# Designing a nanobody against mitochondrial cardiolipin hydrolase

Target, mitochondrial cardiolipin hydrolase from Panheteroptera: MCYKVDCPYRKLRYLLDILDSCEQTLDVCIHLLTSVEIANSIVGAHKRGARVRVICDNEMSTNKGSQVRYIYENGVEVRIPLLNYHMHSKIAIVDGKKVMTGSVNWTVQGMYGNWDNLVVTSQKDIVQDAMDTFNYIWDDPLTSKFL

Starting nanobody (numbered sequentially, not by an antibody scheme): QVQLVESGGGLVQAGGSLRLSCAVSGRTPGVGAMGWFRQAPGKEREFVAGISRSGRISYVADSAKGRFTISRDNAKNSVYLQMDSLKPEDTALYYCAAEVFHFGVFSLDEDEIDYWGQGTQVTVSS

Co-folded model of the target and the binder:
């Protein structure tokens, strides 16, 4: 449909292609998920046999248009932190090798503070830090299973 | 409940060194990024340094770059600020700060800080 280099639709396709490339694990921490396309890519990874884990903001998980119940009902593990501290991040960790993030104020380099831009990195320290943080939150006693 | 207790402040001559410590006590699950802010008399509180939960990523503000080093020892639940080549302009009340459930190093926005210490005074004389 859109063939221009700067087409805004190309960002969505790029994001979906990265999610669809997942072979082993997909860890997603997201504030609000309303995109059916992104939800289908997450469920698709699960159906291909990857270990898929989703952390979603407590308040936003039941918001109108949220795809979190759809994802949960398709067998994906979903957890909700009850700490009432905001997860403004849109983060996906693909196969433990690649971090895909939206606007996050990652001050190591300042370059990841673009809230309107998609950033993808395989830098070892950033990926490992993201995995450590995801697991820390996932395993926290106050991170409740979605029901 | 998380509590942050700073120590290591004091009076030092210009060019000298101090090491600030921040001990984390209480229930620690959920505490992620940590850092230091400072406030000089008559000025707004400003960011000094931050470090991620894992300690793999850190950042020091431009005013302190090359002079201050932040580090973390998770086994001791402590964060440290090594301050070298101190200047009179570094005179301030230094606060330890923590953000719960935060990816990366920290937030630069004071309104997103979940826990604050009471502060430790650093005074650099000429």

Every structure and effect described here is a computed prediction rather than a measurement.

1. In what direction, if any, would the binder substitutions Phe103→Pro and Leu108→Met move predicted binding? Sharply downward, so the starting design remains the current lead. Phe103, in CDR3, rests against a largely hydrophobic patch formed by target Cys29, Ile91, Ala130, Thr133, Phe134 and Ile137, while binder Leu108 makes no lasting contact. The mutant cannot be placed reliably on the target, plausibly because proline is too small to replace the aromatic ring.

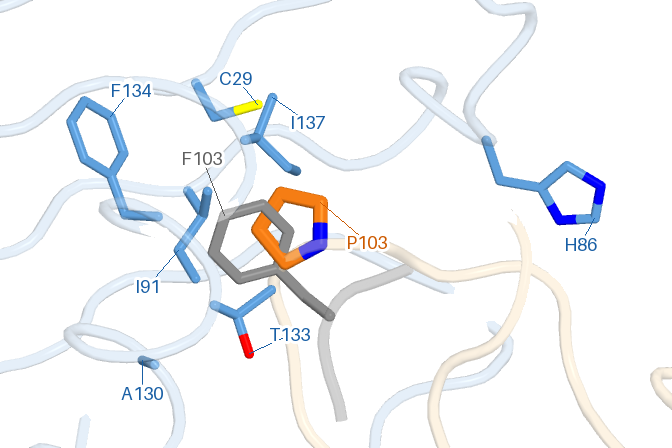
Phe103→Pro near target Cys29, Ile91 and Phe134, with the old side chain gray, the new one orange and target residues blue. Throughout, dashed lines are the polar contacts of just the one model drawn; only those that persist from model to model count as bonds in the text.

2. If Pro29→Phe and Arg53→Leu were made, would predicted binding suffer? No, it would improve, and this mutant becomes the current lead. In CDR1, Pro29 grazes target Tyr136 and Asp140, whereas phenylalanine brushes Leu83, Tyr85 and Leu142. In CDR2, Leu53 keeps arginine's contact with target Tyr136 and adds Thr133, although binder Asp114 leaves target Tyr85. Added hydrophobic surface may help, but neither substitution can be credited alone.

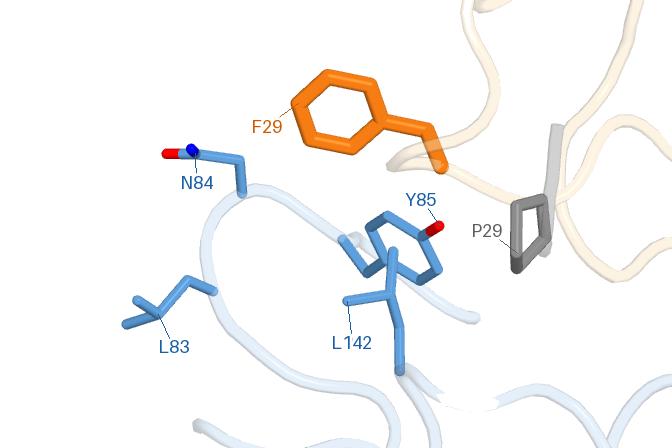
Pro29→Phe near target Leu83, Tyr85 and Leu142, with the old binder overlaid on the new pose.

3. Should Ser54→Arg and Arg56→Leu be avoided? As a pair, yes: predicted binding drops. In CDR2, Ser54 hydrogen-bonds to target Asp129, and binder Arg56 forms a salt bridge with target Asp132. Arg54 takes over that bridge and bonds to Asp129 through its backbone, while Leu56 still touches target Gln128 and Asp129. The positive charge seems better placed at position 56.

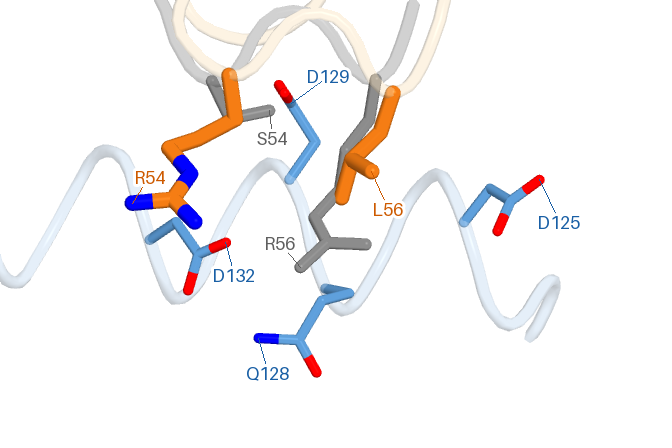
Ser54→Arg and Arg56→Leu beside target Gln128, Asp129 and Asp132.

4. Which way, if any, would Val31→Trp and Val100→Asp move modelled binding? Downward. Trp31 in CDR1 gains a contact with target Tyr85, which CDR3 position 100 touches both before and after. Binder Asn74 reaches target Tyr136, but binder Phe101 loses its backbone hydrogen bond to target Ser89. That loss, or the cost of holding a carboxylate against an aromatic ring, may outweigh the gains.

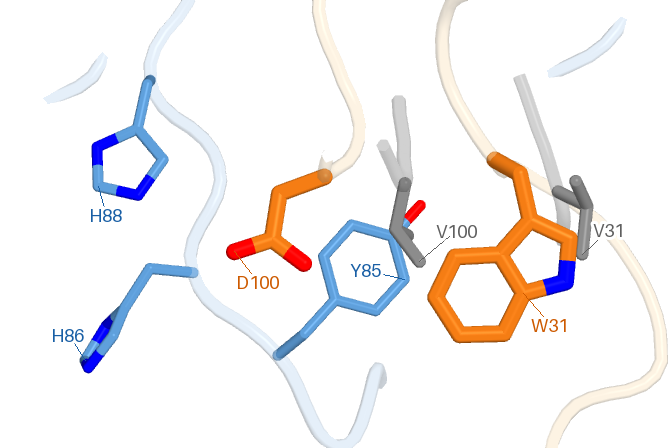
Val31→Trp and Val100→Asp beside target Tyr85, His86 and His88.

5. If Phe29→Leu and Ile57→Tyr were made, would computed binding suffer? Yes, it would. Leu29 sits more closely than phenylalanine, against target Pro81, Leu83, Asp140 and Leu142, and binder Arg27 gains hydrogen bonds. However, Tyr57 in CDR2 gives up isoleucine's contacts with target Ile126 and Asp129, and binder Leu53 and Phe101 also shed contacts. Gains in CDR1 apparently do not repay losses in the other loops.

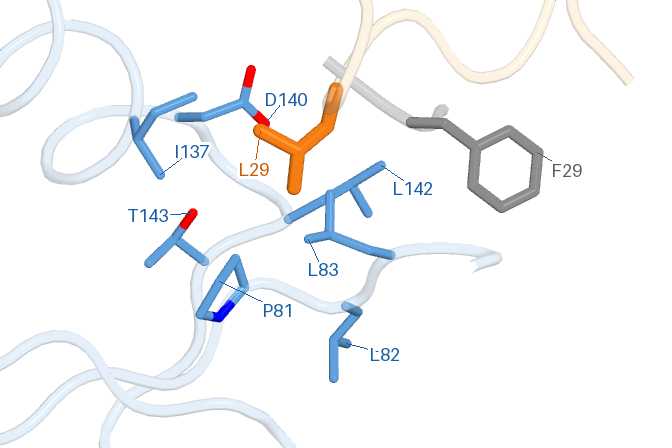
Phe29→Leu among target Pro81, Leu83, Asp140 and Leu142.

6. Should Ser52→Val and Ser54→Pro be avoided? Together, yes: predicted binding falls steeply. Both CDR2 serines hydrogen-bond to target Asp129, and without them no dependable binding arrangement emerges. Neither replacement has a hydroxyl to offer the carboxylate, and proline also restricts the backbone, which may explain the result.

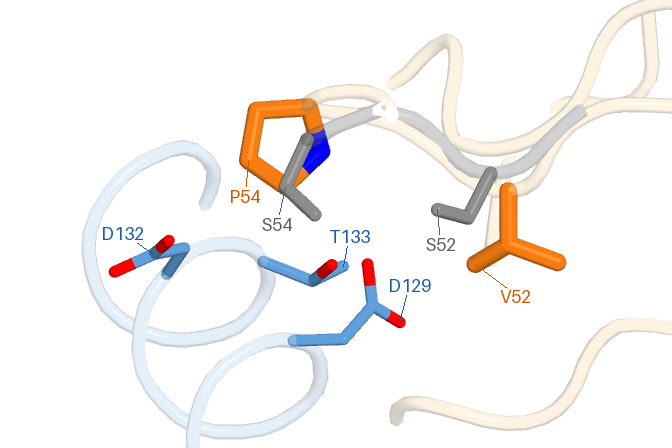
Ser52→Val and Ser54→Pro near target Asp129, Asp132 and Thr133, with the mutant overlaid on the earlier pose.

7. In what direction, if any, would Phe29→Tyr and Phe101→Lys move predicted binding? Upward, making this mutant the current lead. Where Phe29 makes only light contact, Tyr29 settles against target Pro81, Leu83, Tyr136, Ile137, Asp140 and Leu142 and hydrogen-bonds to Thr143. In CDR3, Lys101 abandons phenylalanine's contacts with target Pro81, Tyr85, Met87, Ser89 and Ile137, while binder His102 now reaches Ile137. Removing the ring at 101 may make room for the one at 29, since both use target Pro81 and Ile137.

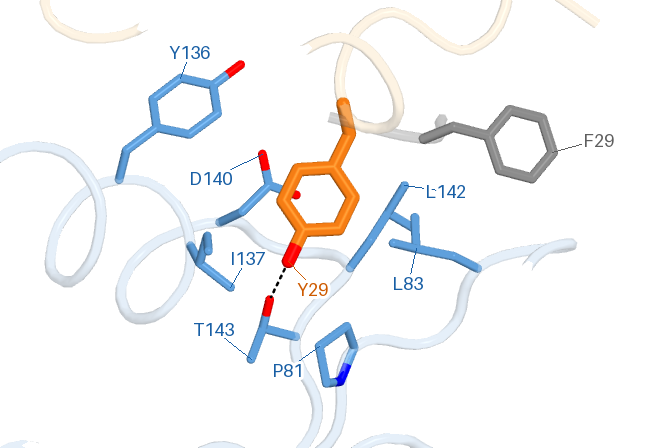
Phe29→Tyr among target Pro81, Tyr136, Ile137 and Thr143.

8. If Tyr29→Phe and Leu108→Ile were made, would modelled binding suffer? No, it would improve, and both substitutions join the current lead. Phe29 keeps tyrosine's packing partners and loses the hydrogen bond to target Thr143, suggesting that this bond is dispensable. CDR3 position 108 has no persistent target contact with either side chain. The contacts do not explain the gain.

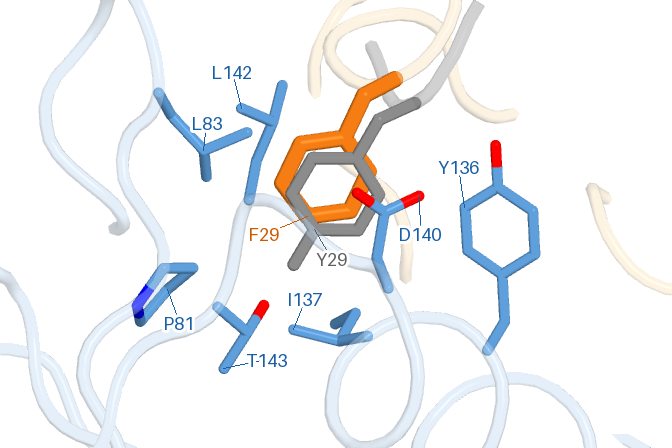
Tyr29→Phe among target Pro81, Leu83, Leu142 and Thr143.

9. Should Leu53→Asn and Ser58→Trp be avoided? In combination, yes: computed binding drops greatly. Asn53 loses leucine's contact with target Tyr136, and CDR2 position 58 engages the target neither before nor after. The nanobody shifts, and its Phe29 leaves target Pro81, Ile137 and Leu142. A short polar side chain may suit Tyr136 poorly, or the bulky tryptophan may disturb the loop.

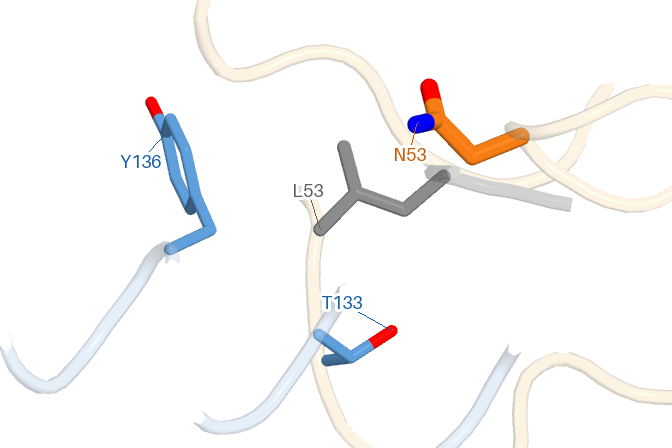
Leu53→Asn beside target Thr133 and Tyr136.

10. Which way, if any, would Tyr59→Phe and Phe103→Leu move predicted binding? Far downward, with no trustworthy placement on the target. Tyr59 in CDR2 has no stable contact in the current lead, whereas Phe103 fills the patch around target Ile91 and Phe134. Leucine is also hydrophobic, so the patch may need the size and flat shape of a ring, though position 59 could contribute too.

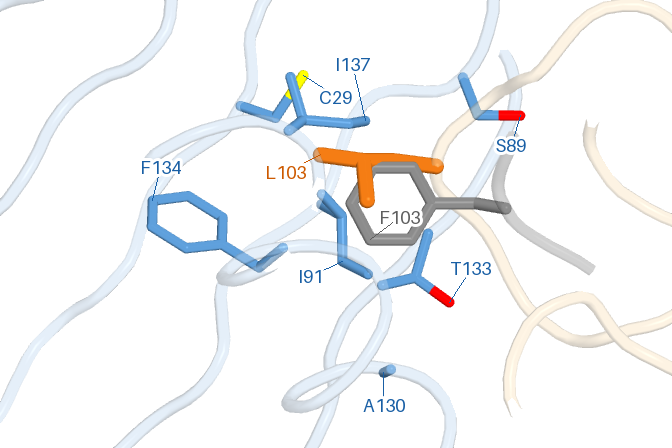
Phe103→Leu among target Cys29, Ile91, Phe134 and Ile137.

11. If Phe29→Tyr and Ile57→Asp were made, would predicted binding suffer? Yes, severely, and the nanobody's position becomes uncertain. Tyrosine occupies Phe29's site well in mutant 7, so suspicion falls mainly on Asp57. It replaces an isoleucine lying against target Ile126 and Asp129, where a carboxylate would face both a hydrophobic side chain and a like charge.

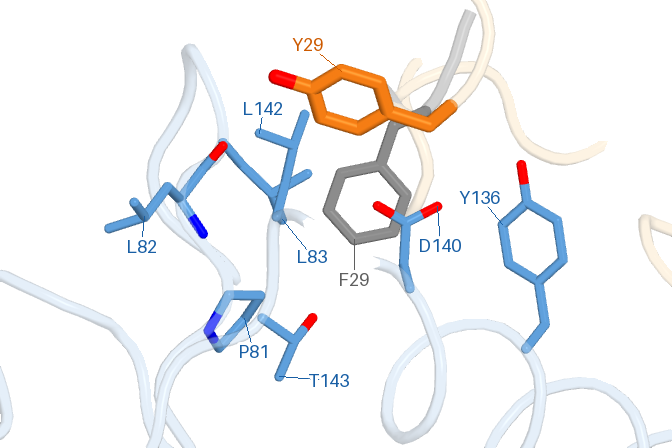
Phe29→Tyr near target Pro81, Leu83 and Tyr136, with the mutant overlaid on the earlier pose.

12. Should Phe29→Asn and Phe103→Arg be avoided? Yes, the pair sharply lowers modelled binding and yields no convincing complex. Binder Phe29 covers the surface around target Pro81 and Leu142, and binder Phe103 the patch around target Ile91 and Phe134. A small amide and a charged side chain probably match these largely nonpolar sites badly, though their effects cannot be separated.

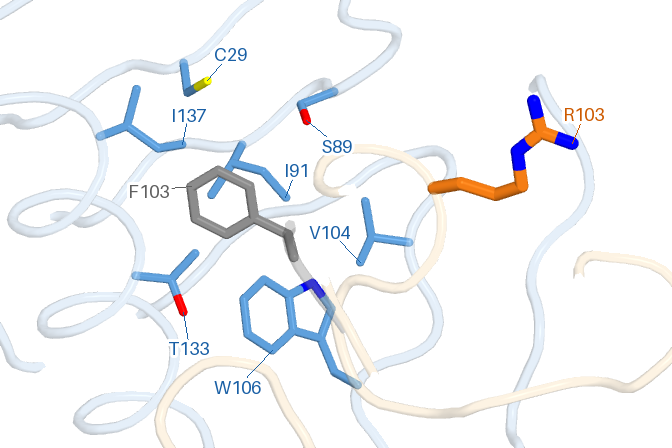
Phe103→Arg near target Cys29, Ile91 and Ile137, with the mutant overlaid on the earlier pose.

13. In what direction, if any, would Gly104→Pro and Tyr115→Lys move computed binding? Steeply downward. In CDR3, Pro104 loses glycine's glancing contact with target Asp129, and position 115 has no regular partner either way. The nanobody moves, gaining backbone hydrogen bonds to target His88 and Ser89 while its Ser54 and Arg56 lose packing against target Asp132. Glycine may allow a loop shape that proline cannot adopt.

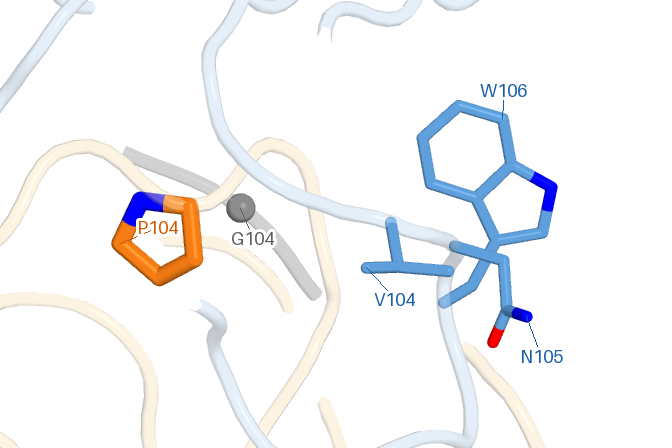
Gly104→Pro near target Val104, Asn105 and Trp106.

14. If Ser52→Gln and Phe103→Met were made, would predicted binding suffer? Yes, greatly. Gln52 only skims target Asp129, where serine makes a hydrogen bond. Met103 reaches the same target residues as phenylalanine, but binder Phe29 leaves target Tyr136 and binder Val100 loses its backbone bond to target Tyr85. The missing serine bond, a poorer fit from flexible methionine, or both could be responsible.

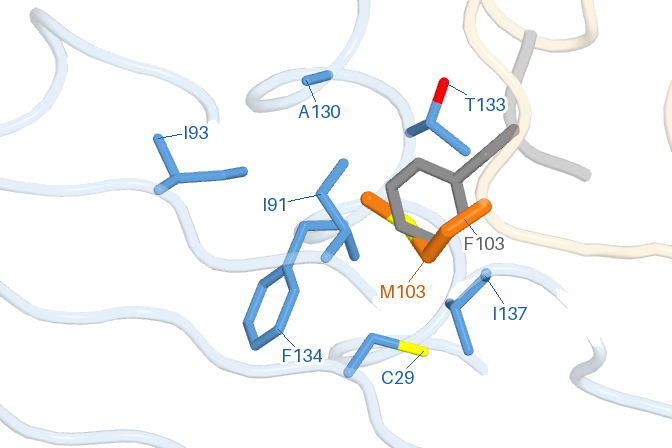
Phe103→Met among target Cys29, Ile91, Ala130 and Phe134.

15. Should Val100→His and Phe103→Pro be avoided? Together, yes: expected binding is much weaker. His100 still touches target Tyr85 but lacks valine's backbone hydrogen bond. Pro103 keeps target Cys29 and Ile137 yet no longer reaches Ile91, Ala130, Thr133 or Phe134. The nanobody repositions, and new contacts from its Lys101 and His102 apparently cannot compensate for the partly vacated patch.

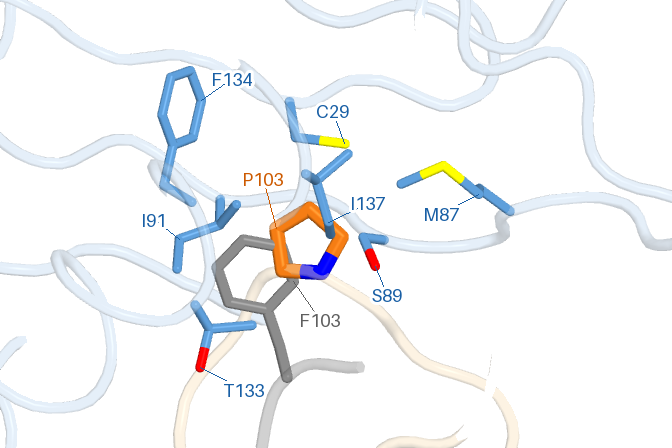
Phe103→Pro near target Cys29, Met87, Ser89 and Ile137.

16. Which way, if any, would Ile57→Tyr and Ser58→Phe move predicted binding? Far downward, leaving no well-defined complex. Binder Ile57 lies against target Ile126 and Asp129, while its neighbour Ser58 has no consistent contact. Adjacent rings may crowd CDR2, a reading consistent with mutants 5 and 9, which each put a ring at one of these positions.

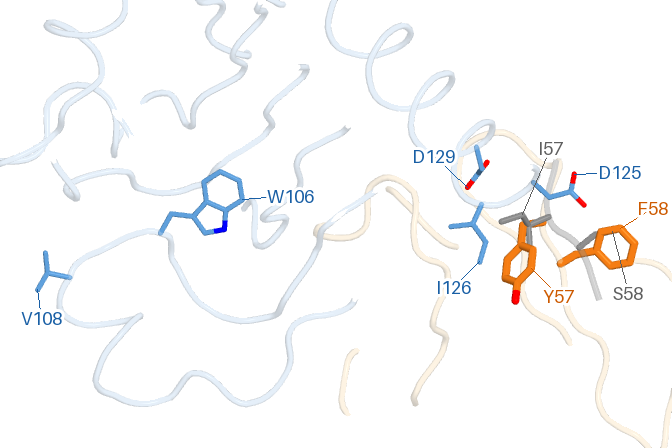
Ile57→Tyr and Ser58→Phe near target Trp106, Ile126 and Asp129.

17. If Gly104→Arg and Val105→Leu were made, would modelled binding suffer? Yes, heavily, so the current lead stays. In CDR3, Arg104 loses glycine's faint contact with target Asp129, while Leu105, unlike valine, reaches target Thr101. The nanobody shifts, and its Phe29 parts from target Pro81, Tyr136 and Ile137. As in mutant 13, the loop may depend on glycine's small size or flexibility.

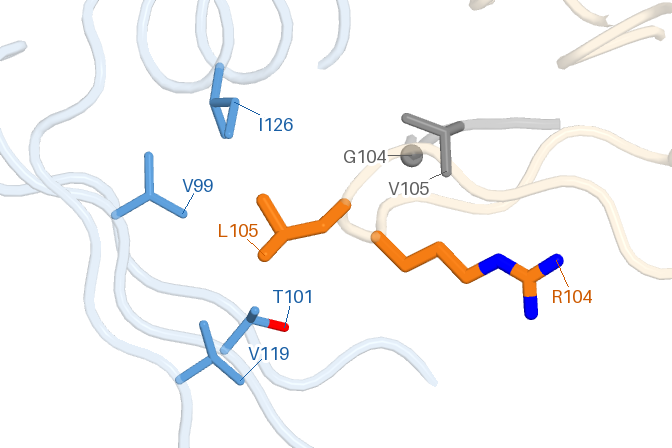
Gly104→Arg and Val105→Leu near target Val99, Thr101 and Ile126, with the old binder overlaid on the new pose.

The best design overall is mutant 8, which differs from the start by Pro29→Phe, Arg53→Leu, Phe101→Lys and Leu108→Ile. Its predicted binding is far better than the starting design's, and its interface is modelled with confidence.

Final nanobody: QVQLVESGGGLVQAGGSLRLSCAVSGRTFGVGAMGWFRQAPGKEREFVAGISLSGRISYVADSAKGRFTISRDNAKNSVYLQMDSLKPEDTALYYCAAEVKHFGVFSIDEDEIDYWGQGTQVTVSS

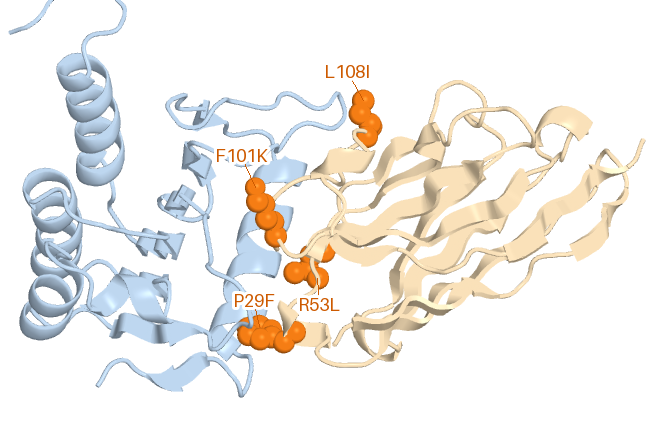
The final complex, with the target pale blue, the binder pale orange and side chains that differ from the start as orange spheres.

Because the substitutions come in pairs, preferences at single positions are inferences. The predictions favor a binder with two aromatic anchors: Phe103 on the patch around target Ile91, Phe134 and Ile137, and Phe29 against target Pro81, Leu83, Tyr136 and Leu142. The ring at 29 seats fully in designs that also carry Lys101. In CDR2, they favor the small hydrogen-bond donors Ser52 and Ser54 facing target Asp129, the positive Arg56 facing target Asp132, and the aliphatic Leu53 and Ile57 against target Tyr136 and Ile126, respectively. Binder Val100 and His102 complete the interface at target Tyr85, Leu83 and Ile137.

The predictions argue against replacing binder Phe103, even with leucine or methionine, and against losing Ser52, Ser54 or Gly104. They also disfavor aspartate at binder positions 57 and 100, and bulky rings at 57 and 58. New contacts elsewhere generally fail to make up for disturbing these positions.